Engineer: The target is ribosomal silencing factor RsfS from Helicobacter: MQNNRQEIIHFIQQLLEDKKGENIEIFDLKDTDYFVDYVMIATAFVDKHALALLDTLKKELKQKGESFFNIDDENPDWIVADLGDIIVHIFTENQRKKFNLEEFLSKIAMQQRLES

The starting minibinder is: SPSERAKTEMTNALLRTEKFIGILHNMIKAAKAEGKEEHKILIELLYNLLKVFRVHIEKLYKHVESDPVYTPGMKKILKGMANELLDIVNAIL

This is the structural model for those sequences.
């Protein structure tokens, strides 16, 4: 089961790269207090590109037998796809810089290591 | 047993979830108390994460409700835990 999730993470990474998603980062949060085990962050060029990346994920992950807890695409400058144990965030560049989610997640991961 | 393992995994997920709500809530309170302009973006991020988190808990509740692996007694306990977490998140938002 653990190996299957790593396979899904690598599959998602490959899908995003093939469709020109940029600056893909993967956070392993299993040993932290974060509410999911993995977070992936990718950058899209524009709203339409972000939606195309999401559409690719939806189609290909359903073929792998994955189901989504939630997809929030109401604002395509920040899309959230929650698989249950993996959350994929697709930002446009300006929104990614604005929120800097990766800095927040890095602090969570570093804080948990120091406390252990 | 498959039922006991499923219950243990869901209990741990819900407890981890409870701890994280506390962390986010404390960060929001601290950022608001300082009143600095640079904290507005952090507060917006944290509220958006709480909204993602709320839907996540709702799905955990639905999973517990629908999956026959959980006994009726387990469902009562786990759904109660999920509802408490939803009440807390809704009070923050």
């Amino acid at each position: 089961m653990q190996n299957n999730r790593q396979e899904i993470i690598h599959f998602i990474q490959q899908l995003l790269e093939d469709k020109k998603g940029e600056n893909i980062e993967i956070f392993d949060l299993k040993d932290t207090d974060y509410f999911v085990d993995y977070v992936m962050i990718a950058t899209a060029f524009v709203d339409k590109h972000a939606l195309a990346l999401l559409d690719t994920l939806k189609k290909e992950l359903k073929q792998k037998g994955e189901s989504f807890f939630n997809i929030d695409d109401e604002n395509p400058d920040w899309i959230v796809a929650d698989l249950g144990d993996i959350i994929v965030h697709i930002f446009t560049e300006n929104q990614r810089k604005k929120f800097n989610l990766e800095e927040f997640l890095s602090k969570i991961a570093m804080q948990q290591r120091l406390e252990s | 047993s498959p039922s006991e393992r499923a219950k243990t995994e869901m209990t741990n997920a819900l407890l981890r979830t409870e701890k994280f709500i506390g962390i986010l809530h404390n960060m929001i309170k601290a950022a608001k108390a300082e009143g600095k302009e640079e904290h507005k973006i952090l507060i917006e991020l944290l509220y958006n994460l709480l909204k993602v988190f709320r839907v996540h808990i709702e799905k955990l509740y639905k999973h517990v409700e629908s999956d026959p692996v959980y006994t009726p007694g387990m469902k009562k306990i786990l759904k109660g835990m999920a509802n408490e977490l939803l009440d807390i998140v809704n009070a923050i938002l």

Analyst: All structures and binding effects here are computed predictions, not measurements.

Engineer: Is the binder variant p.Ile41Gln/p.Phe53Lys worse at binding than the start, our reference?

Analyst: Yes, it is predicted to be far worse. In helix 2, Gln41 loses isoleucine's contacts with target Lys98 and Phe99. Position 53 leaves target Phe35 for salt bridges with Asp72 and Glu74, and the binder sits differently. Lost hydrophobic packing may be responsible, but neither replacement can be blamed alone.

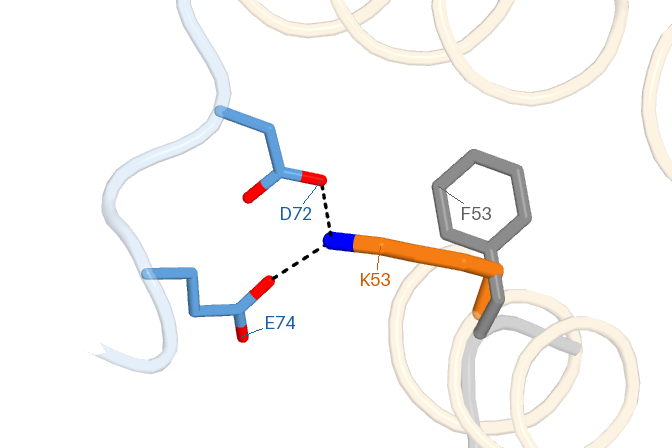
p.Phe53Lys with the old binder overlaid on the new pose: old side chain gray, new orange, target Asp72 and Glu74 blue. Throughout, dashed lines are the polar contacts of just the one model drawn; the text counts only contacts that most of the models share.

Engineer: Can you tell me whether p.Glu37Pro damages the interface?

Analyst: Binding likely holds. Neither side chain at this helix 2 position steadily touches the target. Binder Arg16 loses its hydrogen bond to the target's Val36 backbone, apparently at little cost. The reference stays.

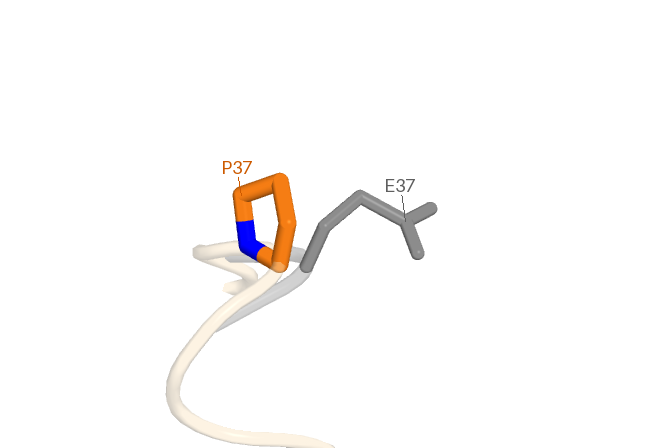
p.Glu37Pro, with no target residue near enough to draw.

Engineer: After p.Leu46Met/p.Phe53Gln, how well does it bind?

Analyst: Probably better than before, so this becomes the reference. Both helix 2 positions keep their partners: 46 meets target Phe104, and 53 meets target Phe35. Flexible side chains may fit these rings more comfortably, but the contacts neither explain the gain nor show which replacement supplies it.

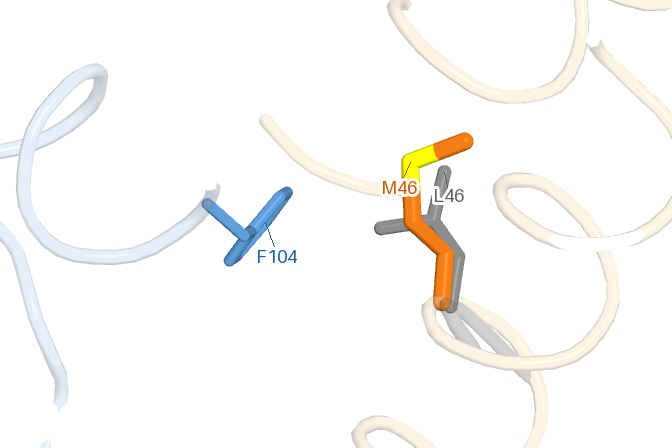
p.Leu46Met beside target Phe104.

Engineer: I'm deciding whether to order p.Arg16Ile. Does it bind better or worse than the reference?

Analyst: Worse; predicted binding drops sharply. From helix 1, Arg16 hydrogen-bonds to the backbone of target Leu29, Tyr34 and Val36 and forms a salt bridge with Asp37. Isoleucine's side chain can do neither, and the variant cannot be placed reliably on the target.

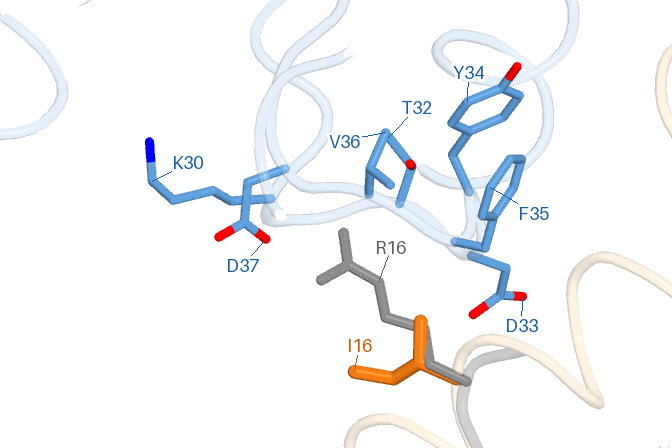
p.Arg16Ile overlaid on the earlier pose, near target Tyr34, Val36 and Asp37.

Engineer: Explain briefly how p.Arg16Tyr changes binding.

Analyst: It severely erodes predicted binding. Again, no dependable bound arrangement emerges. Tyrosine has a hydroxyl, but its bulky ring probably suits this polar target loop poorly.

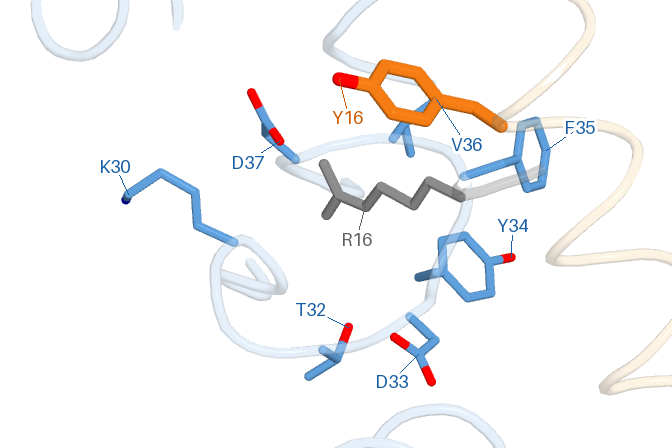
p.Arg16Tyr near target Asp33, Tyr34 and Asp37.

Engineer: Is p.Gln53Tyr worse at binding than the reference?

Analyst: Yes, far worse in the prediction. Tyr53 still touches target Phe35 and adds a hydrogen bond to Asp82, but the binder shifts. Its Arg16 gives up bonds to target Leu29, Tyr34 and Asp37 for Asp82 and Gly84. Accommodating the larger ring may pull the interface out of register.

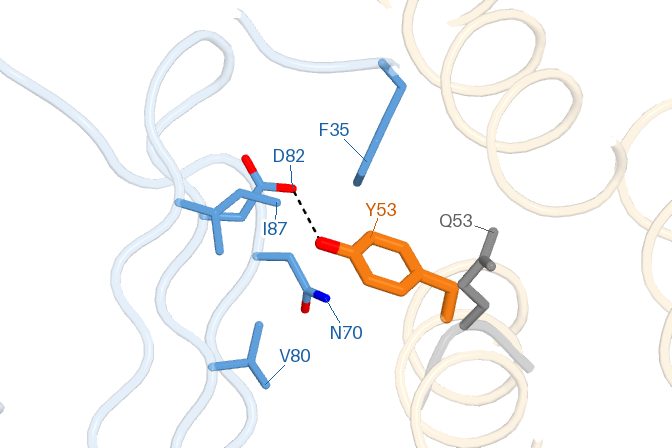
p.Gln53Tyr near target Phe35 and Asp82, with the old binder overlaid on the new pose.

Engineer: Does p.Thr17Trp/p.Phe20Tyr damage the interface?

Analyst: Yes, binding likely suffers badly. In helix 1, Trp17 rests against target Phe35, which threonine only grazes. Tyr20 keeps target Asp33, Tyr34 and Phe35 but loses Phe104, and binder Arg16 loses its bond to target Leu29. Added bulk may crowd the loop, though this round cannot separate the replacements.

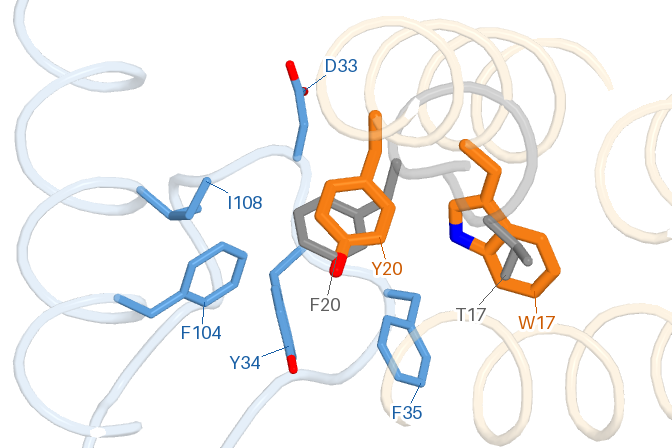
p.Thr17Trp/p.Phe20Tyr near target Tyr34, Phe35 and Phe104.

Engineer: How well does it bind after p.Leu45Phe?

Analyst: Probably much less well. Both residues reach from helix 2 to target Trp78, Phe99, Leu101 and Phe104. However, binder Leu49 loses target Leu101, and binder Leu60 loses target Phe69. The pocket seems sized for leucine, so a ring may prop the helix away.

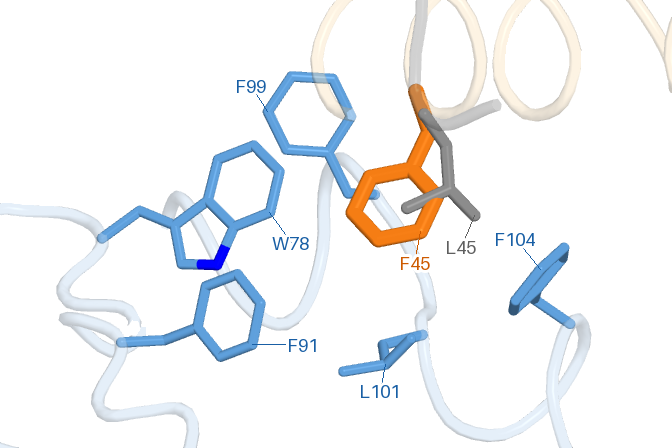
p.Leu45Phe among target Trp78, Phe99, Leu101 and Phe104.

Engineer: If I order p.Met46Phe/p.Asn48Ala, should I expect better or worse binding?

Analyst: Worse; expect a large drop. Position 46 still meets target Phe104 and position 48 still meets target Trp78, but binder Leu45 loses its contact with Phe104. The new ring might intrude, or alanine might cover Trp78 less well; their effects are not separated.

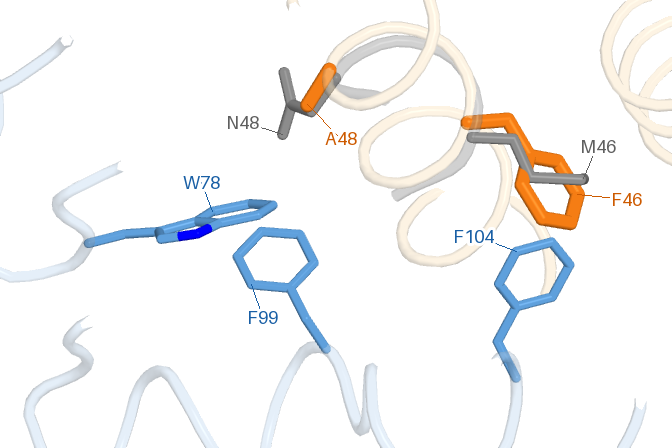
p.Met46Phe/p.Asn48Ala near target Trp78, Phe99 and Phe104.

Engineer: How does p.Lys59Gly change binding?

Analyst: It boosts predicted binding and becomes the reference. Lys59, in helix 2, lies against target Phe69, whereas glycine only brushes Phe69 and Asn70. The backbone of binder Val55 gains a hydrogen bond to target Asn70, and binder Val52 and Arg16 gain packing with target His89 and Val36, respectively. Some packing against target Asp33, Trp78 and Phe69 disappears. Removing the side chain may let the helix settle closer to the target's strands.

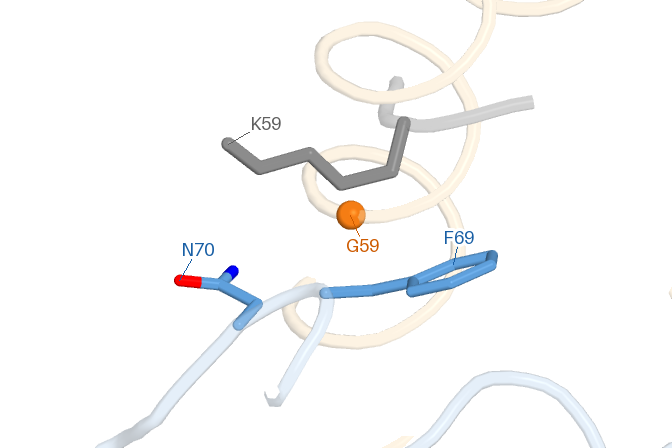
p.Lys59Gly beside target Phe69 and Asn70.

Engineer: Is p.Phe20Met worse at binding than this reference?

Analyst: No, it is predicted to be equivalent, and the reference stays. Met20 keeps target Tyr34 and Phe35 but loses Asp33, Phe104 and Ile108, while binder Arg16 loses its bond to target Leu29. Hydrophobic contact with the two loop rings may be enough.

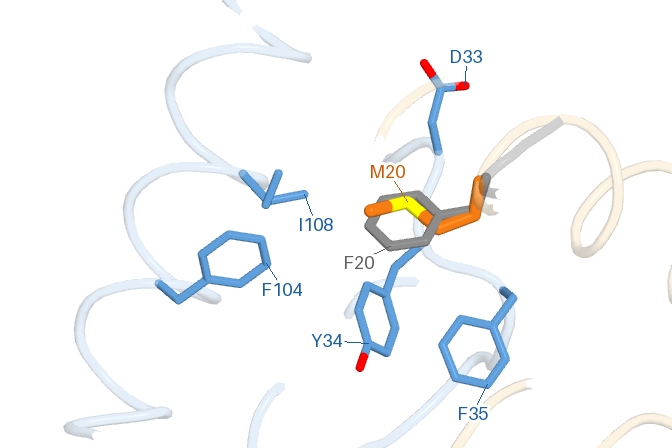
p.Phe20Met near target Tyr34, Phe35, Phe104 and Ile108.

Engineer: Would p.Leu42Pro/p.Gly59Tyr damage the interface?

Analyst: Yes, binding likely suffers. Pro42 loses a glancing contact with target Phe104 and may distort helix 2. Tyr59 leans on target Phe69, and despite gains elsewhere, the Asn70 hydrogen bond and His89 contact that accompany glycine vanish. That fits a need for room at 59, although proline could also cause the drop.

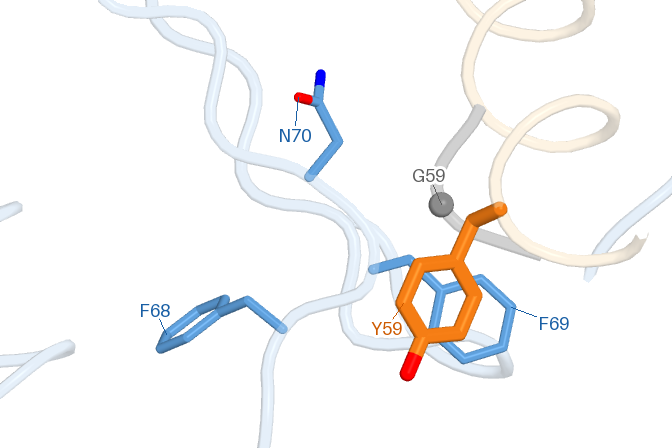
p.Gly59Tyr near target Phe68, Phe69 and Asn70.

Engineer: After p.Arg16Asp, how well does it bind?

Analyst: Probably about as well as before; the reference stays. Asp16 merely skims target Phe35, giving up arginine's backbone hydrogen bonds and its salt bridge to target Asp37. The contacts don't explain this tolerance, but it argues against arginine being essential. Polarity may matter, though the isoleucine and tyrosine rounds use a reference that still has Lys59.

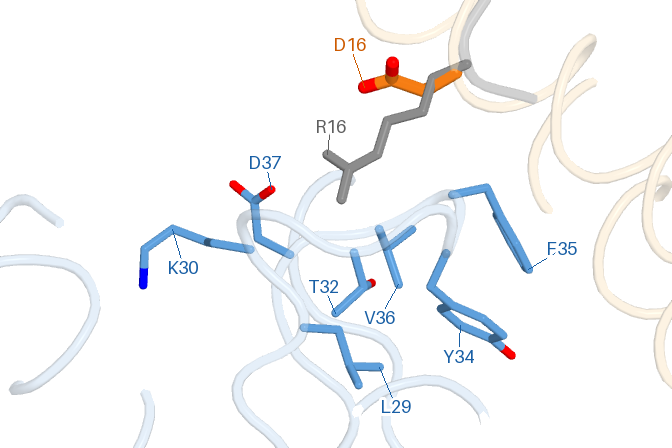
p.Arg16Asp near target Leu29, Phe35 and Asp37.

Engineer: I'm considering ordering p.Arg16Lys/p.His63Lys. Does it bind better or worse?

Analyst: Neither; predicted binding is about the same, so it is not carried forward. Lys16 keeps the salt bridge to target Asp37 without the backbone hydrogen bonds. In helix 2, Lys63 touches target Phe69 as histidine does, plausibly through its hydrocarbon stem.

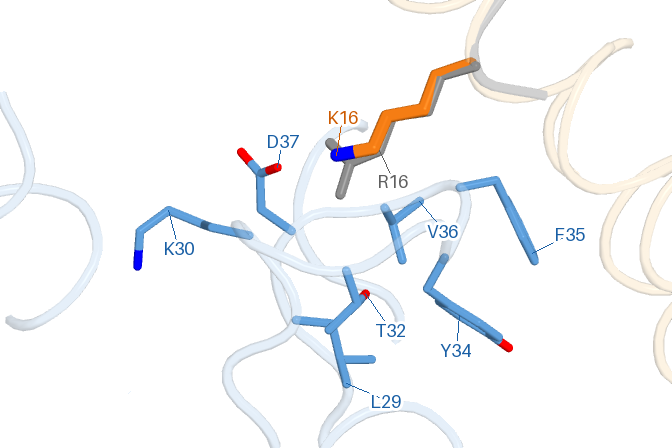
p.Arg16Lys near target Tyr34, Val36 and Asp37.

Engineer: Explain briefly what p.Leu45Gly/p.Gln53Arg does to binding.

Analyst: It erodes modelled binding. Gly45 loses target Leu101 and Phe104 and scarcely reaches Phe99, although binder Asn48 and Leu49 now touch that ring. Arg53 keeps target Phe35, while binder Arg16 loses its bonds to target Leu29 and Val36. An emptied hydrophobic pocket is a plausible cause, but Arg53 may contribute.

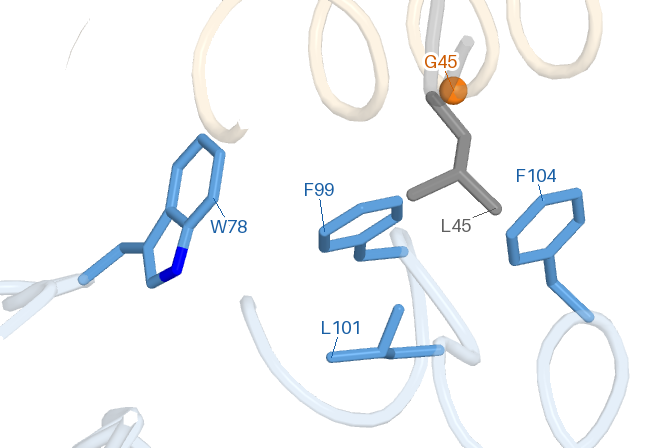
p.Leu45Gly among target Trp78, Phe99, Leu101 and Phe104.

Engineer: Is p.Gln53Ile worse at binding than the reference?

Analyst: No, it is computed to be equivalent, and Gln53 stays. Both side chains lie against target Phe35, suggesting that moderate size matters more here than glutamine's amide.

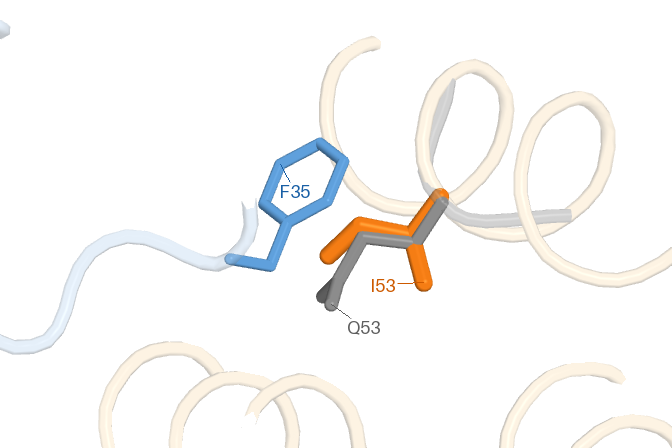
p.Gln53Ile beside target Phe35.

Engineer: Which design is best overall?

Analyst: The one carrying p.Leu46Met/p.Phe53Gln/p.Lys59Gly, with a confidently modelled interface and far better predicted binding than the start: SPSERAKTEMTNALLRTEKFIGILHNMIKAAKAEGKEEHKILIELMYNLLKVQRVHIEGLYKHVESDPVYTPGMKKILKGMANELLDIVNAIL

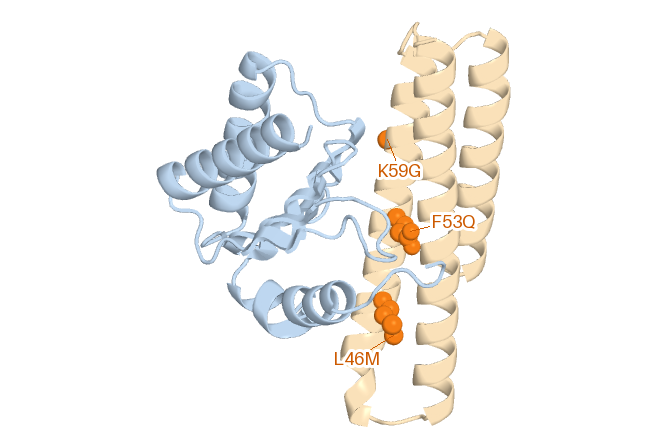
The final complex, target pale blue and binder pale orange, with side chains that differ from the start as orange spheres.

Engineer: What does this target want from a binder?

Analyst: The predictions favor closely fitted packing along helix 2. Binder Leu45, Leu49 and Ile41 cover the target patch of Phe99, Leu101 and Phe104, with leucine preferred at 45. Binder Glu44 and His56 add polar bonds to target Lys98 and Asp82, though neither is varied. Medium-sized glutamine or isoleucine suits position 53 against target Phe35, and glycine suits 59 beside target Phe69 and Asn70.

On helix 1, they favor phenylalanine or methionine at 20 against target Tyr34 and Phe35, and a charged residue at 16, where arginine, lysine and aspartate fare alike. They disfavor isoleucine or tyrosine at 16, phenylalanine at 45 and tyrosine at 53. Paired replacements also suggest caution with larger rings at 17, 20, 46 and 59, proline at 42, glycine at 45 and positive charge at 53.